The target is the UPF0125 protein CEK71_16940 from Pseudomonadota.

Target sequence: MSEPLHIEVGYATPDRQFLITVELPAPATAAAAVHASGITQQCPELAEASLNVGIFGRMVSLTQPLKDGDRVEIYRPLYHDPKEARRQRAAK

Starting minibinder sequence: SRKEELERILEFMRRLQKIVVARFKQRIKESGGSEELKRALKKVEKIFILIIQSLFFEIQEEEQ

All structures and binding effects described here are predictions drawn from modelled interfaces, not measurements.

## Mutant 1: R14→K and E61→F

Binder R14, in the first helix, lies against target G57 and R58 and hydrogen-bonds to the G57 backbone. E61, in the binder's second helix, has no steady partner. This mutant is predicted to be a weaker binder than the starting design, which remains the baseline. It cannot be placed reliably on the target, so its contacts are unknown, although lysine may be a poor substitute for arginine's broad hydrogen-bonding group.

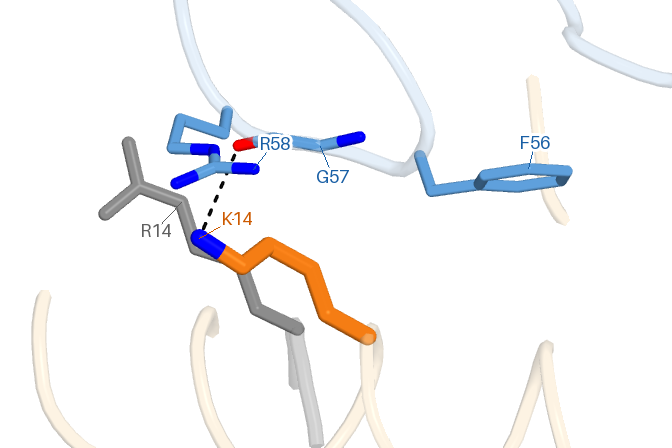
R14→K beside target F56, G57 and R58, with the old side chain gray, the new one orange and target residues blue. Here and below, any dashes link polar atoms that lie close in one sampled model; some don't hold up in repeat predictions, and the text doesn't count them.

## Mutant 2: R27→A and F57→Q

Binder R27, in the first helix, makes no lasting contact, while F57, in the second, rests on target Y75, R76 and P77. The pair seems to enhance predicted affinity and becomes the baseline. A27 remains out of contact, Q57 meets target L78, and binder Q53 loses its hydrogen bond to the target A12 backbone. These contacts do not readily explain the gain.

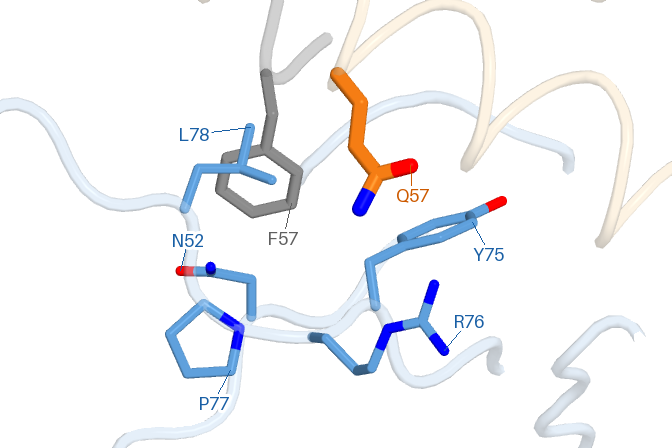
F57→Q with target Y75, R76, P77 and L78.

## Mutant 3: K46→R and Q64→R

Binder K46, in the second helix, touches target Q17, and the terminal Q64 grazes target A85 and R89. The computed effect of these replacements is to weaken binding greatly, and both are dropped. No dependable bound arrangement emerges. Arginine's bulky charged tip may fit poorly at position 46, but the terminal change could also contribute.

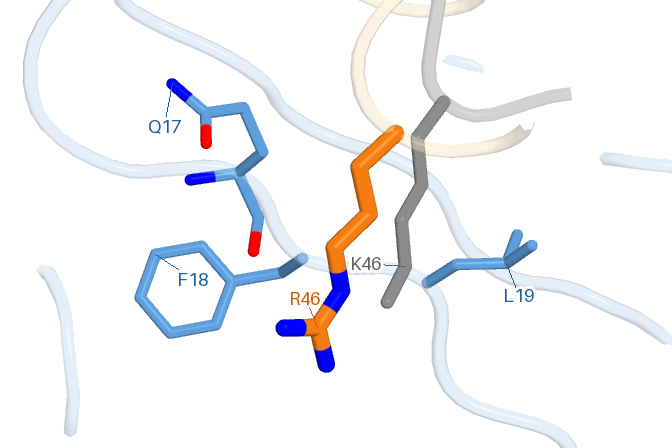
K46→R near target Q17, F18 and L19.

## Mutant 4: K18→R and Q53→T

Binder K18, in the first helix, leans on target F56. Q53, in the binder's second helix, contacts target Y75 and hydrogen-bonds to the R76 backbone. With these replacements, the binder is expected to bind far less avidly, so the baseline stands. Its placement is uncertain, but threonine is plausibly too short to reach the backbone that glutamine engages.

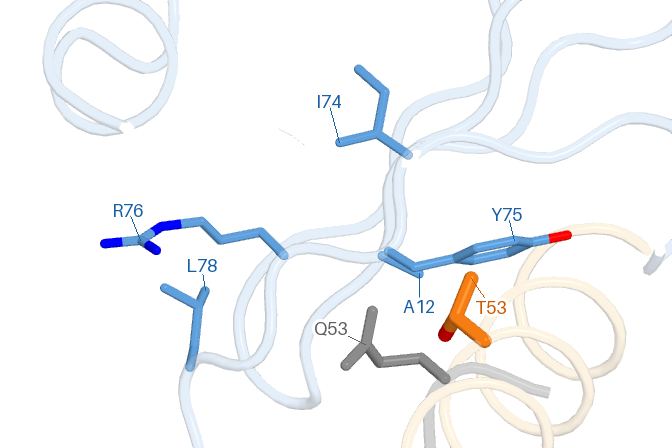
Q53→T among target A12, Y75, R76 and L78.

## Mutant 5: Q17→Y and Q64→Y

Binder Q17, in the first helix, touches target F56 and hydrogen-bonds to both its backbone and target R71. Binder Q64 only brushes target A85 and R89. All told, the mutant is predicted to bind more weakly and is not kept. The modelled complex is too uncertain to interpret, though a rigid tyrosine ring would probably struggle to reproduce glutamine's hydrogen bonds.

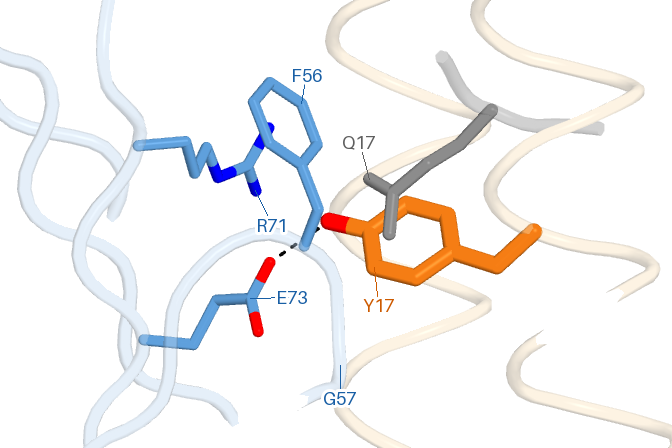
Q17→Y with target F56, G57, R71 and E73.

## Mutant 6: L16→A and K46→L

Binder L16, in the first helix, has no regular target contact, whereas K46 lies against target Q17. This mutant is a stronger predicted binder than the baseline and takes its place. A16 makes no steady contact, L46 still meets target Q17, and binder I49 and L50 lose touch with target A12 and P14, respectively. Leucine may cover this strand without the cost of partly burying a charge, although an effect of A16 cannot be excluded.

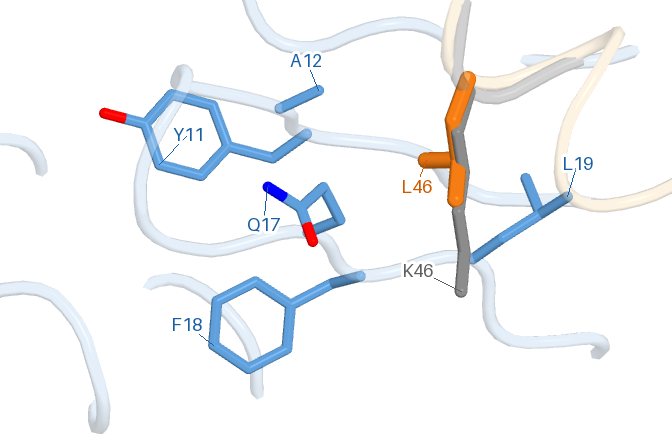
K46→L beside target A12, Q17, F18 and L19.

## Mutant 7: L46→Y and Q64→L

In the new baseline, binder L46 contacts target Q17, and Q64 skims target D81. The replacements seem to diminish computed affinity, and neither is retained. Y46 spreads across target Q17, F18 and L19, L64 reaches target A85, and binder I49 regains target A12. Wider contact thus brings no benefit, perhaps because the large ring and its hydroxyl are harder to accommodate than leucine.

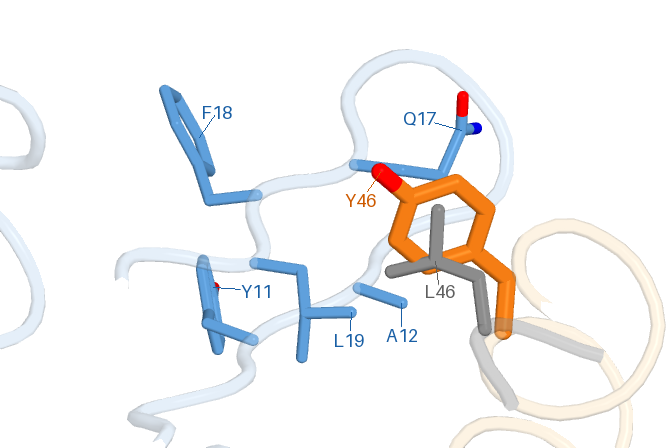
L46→Y beside target Q17, F18 and L19.

## Mutant 8: Q53→T and F56→I

Binder Q53 now hydrogen-bonds to the backbones of target A12 and R76 and rests against Y75 and R76. One turn along, binder F56 covers target M59 and Y75. What the pair does to predicted binding is weaken it sharply, leaving the baseline unchanged. T53 and I56 keep their packing partners, but the hydrogen bonds from position 53 vanish and binder Q17 leaves target F56. Added contacts at binder I49, L50 and Q57 apparently cannot compensate.

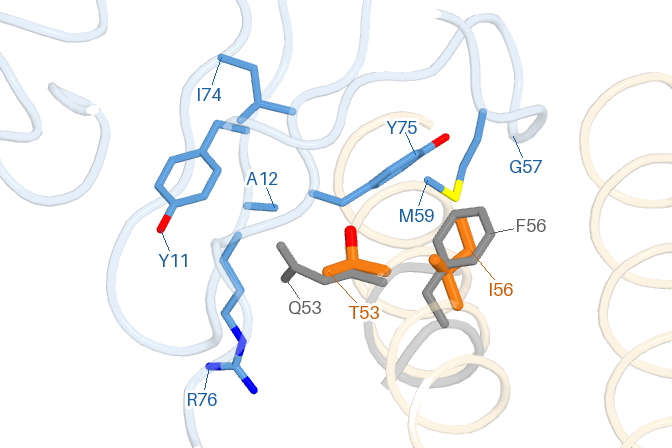
Q53→T and F56→I with target A12, M59, Y75 and R76.

## Mutant 9: Q53→T and E61→K

Binder Q53, which bridges the target A12 and R76 backbones, is here replaced alongside E61, which lacks a stable partner. In the model, the binder may well hold the target less avidly, and the mutant is set aside. T53 touches only target Y75, and K61 remains free. The missing backbone bonds are the likeliest cause.

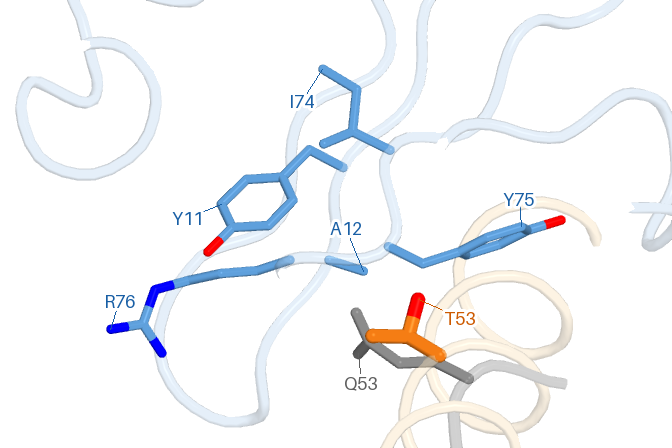
Q53→T near target A12, Y75 and R76.

## Mutant 10: E11→L and L50→S

Binder E11, in the first helix, forms a salt bridge with target R58, and L50, in the second, sits on target A12 and T13. Overall, the mutant is computed to bind about as well as the baseline, which is retained. The salt bridge disappears and S50 scarcely reaches A12, while binder Q60 gains a hydrogen bond to the target Y79 backbone. Either that bond offsets the losses or the original contacts contribute little.

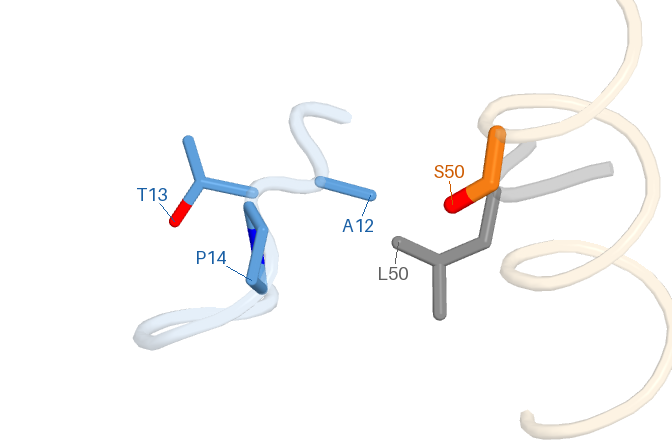
L50→S with target A12, T13 and P14.

## Mutant 11: E45→R and Q53→T

Binder E45, in the second helix, touches target L19 and pairs with R71, but lies close to the similarly charged target E8. Binder Q53 links the target A12 and R76 backbones. The mutant is predicted to be a much weaker binder than the baseline and is discarded. R45 forms a salt bridge with E8 and contacts L19 and the positive R71. The backbone bonds from position 53 are lost, as are those from binder R14 and Q17 and the E11 salt bridge. Together, the replacements may displace the first helix.

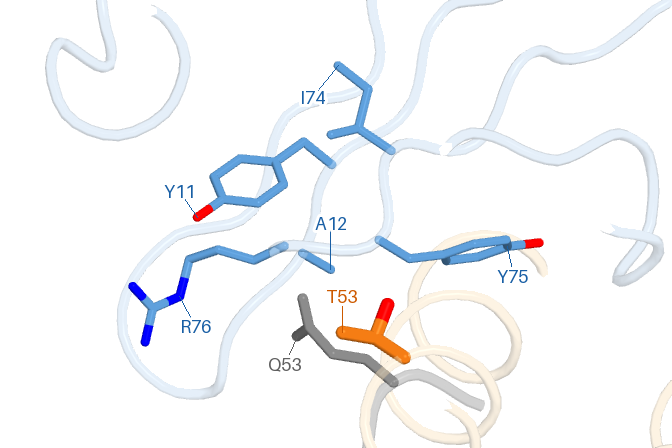
Q53→T among target Y11, A12, I74, Y75 and R76.

## Mutant 12: L46→Q and E63→D

Binder L46 adjoins target Q17, while E63, at the end of the second helix, has no persistent contact. These replacements appear to lower modelled affinity and are not carried forward. Q46 still touches target Q17, D63 stays unengaged, and binder I49 picks up target A12. With contacts so similar, the loss suggests that position 46 prefers a nonpolar side chain.

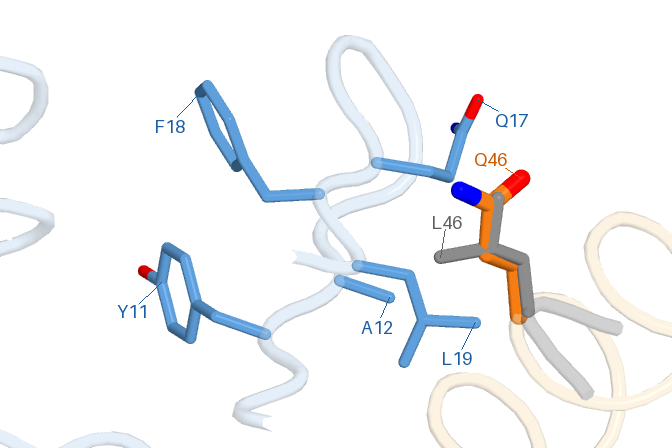
L46→Q near target A12, Q17 and L19.

## Mutant 13: E11→N and Q53→T

Binder E11 pairs with target R58, and Q53 bonds to the target backbone at A12 and R76. The predicted effect of replacing both is to weaken binding, so the baseline holds. N11 has no steady partner, and T53 retains only target Y75, although binder E45, I49 and L50 gain contacts. Since mutant 10 tolerates losing the same salt bridge, threonine is the more probable cause.

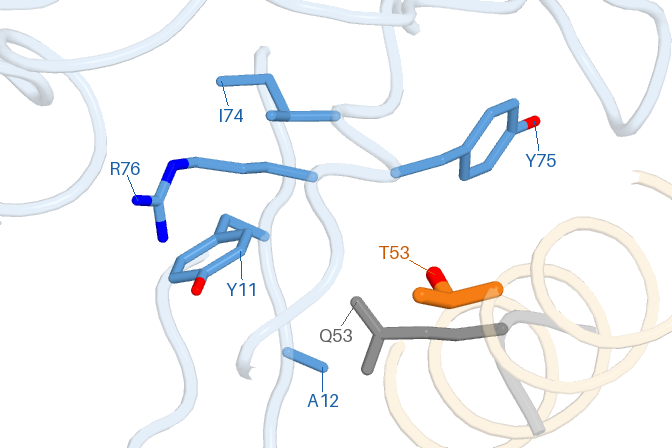
Q53→T beside target A12, I74, Y75 and R76.

## Mutant 14: E45→K and E61→H

Binder E45 rests on target L19, attracted by R71 and repelled by E8, while binder E61 makes no steady contact. With these replacements, the binder is expected to bind far more avidly, and it becomes the baseline. K45 forms a salt bridge with target E8 and lies against L19 and R71. H61 stays free, and binder Q17 loses its contact and backbone bond with target F56.

Turning repulsion from E8 into attraction probably outweighs the new proximity of like charges at R71, though H61 is not tested separately. Arginine makes the same bridge in mutant 11, where its bulkier tip or the accompanying Q53→T may cancel the benefit.

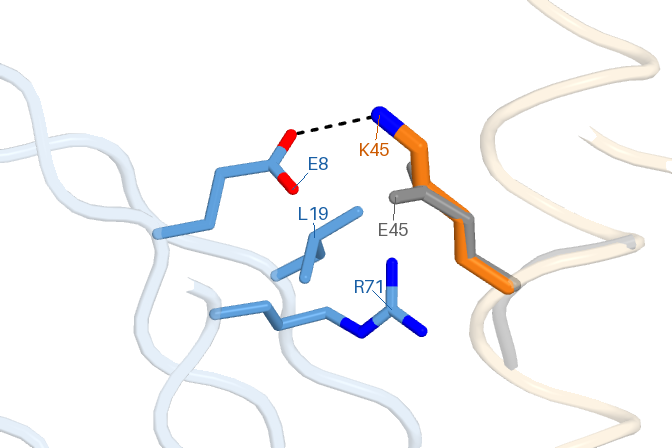
E45→K with target E8, L19 and R71.

## Mutant 15: K42→R and Q53→T

Binder K42, in the second helix, lies on target L19, and Q53 still touches target Y75 and bridges the A12 and R76 backbones. On balance, predicted binding is about the same, and the baseline is kept. T53 again forfeits the backbone bonds, but R42 adds one to target L19, and binder I49, L50 and Q57 gain contacts. These additions may offset the loss, or the K45 baseline may simply tolerate threonine better.

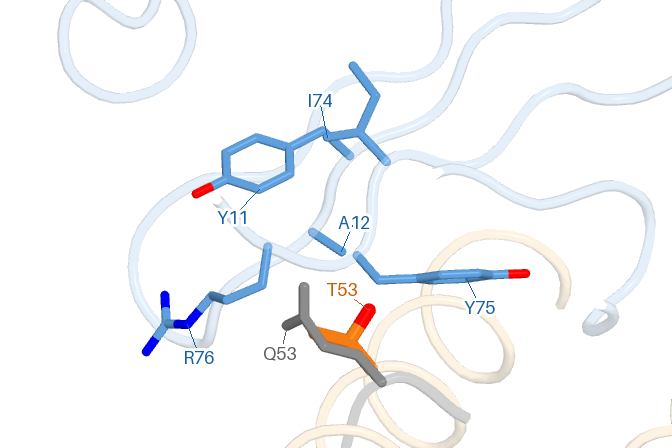
Q53→T with target Y11, A12, Y75 and R76.

## Mutant 16: I52→M and F56→I

In the binder's second helix, I52 contacts target G57 and Y75, and F56 covers the same residues along with M59. This mutant is a weaker predicted binder than the baseline and is not adopted. M52 loses Y75, and I56 loses G57. Binder R14 shifts its backbone bond from target G57 to target F56, and the binder's E11 salt bridge breaks. The original branched and aromatic pair probably fits this surface more closely.

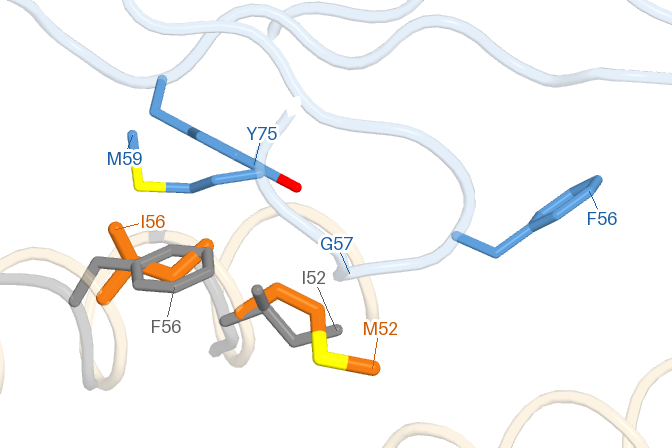
I52→M and F56→I against target F56, G57, M59 and Y75.

## The final design and the target's preferences

The best design is mutant 14, which carries L16→A, R27→A, E45→K, K46→L, F57→Q and E61→H. Its interface is modelled with confidence, and it is predicted to bind far more strongly than the starting design.

Final sequence: SRKEELERILEFMRRAQKIVVARFKQAIKESGGSEELKRALKKVKLIFILIIQSLFQEIQHEEQ

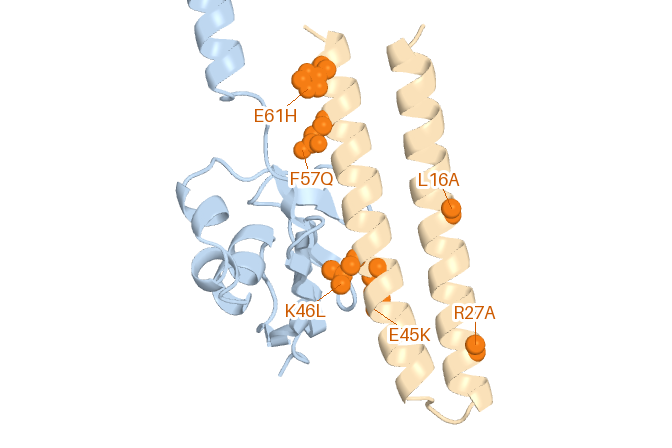
The final complex, with the target pale blue, the binder pale orange and side chains that differ from the start as orange spheres.

The predictions favor an interface carried mainly by the binder's second helix, although each positional preference is inferred from paired replacements. They favor lysine at 45, facing target E8, and a compact nonpolar leucine at 46, against target A12, Q17 and L19. Glutamine at 53 has the reach to bond to the target A12 and R76 backbones, while isoleucine at 52 and phenylalanine at 56 cover the patch formed by target G57, M59 and Y75. Binder K42, I49 and L50 extend the packing. In the first helix, the predictions support keeping R14 and Q17 for their hydrogen bonds to target G57 and R71, respectively. Binder E11 and L50 appear more tolerant of change.

The predictions disfavor an acidic side chain beside target E8, charged, polar or bulky residues at binder position 46, and methionine at 52 combined with isoleucine at 56. Threonine at 53 is also best avoided, since it breaks even only alongside R42 in the K45 baseline, and added packing otherwise does not appear to repay the lost backbone hydrogen bonds.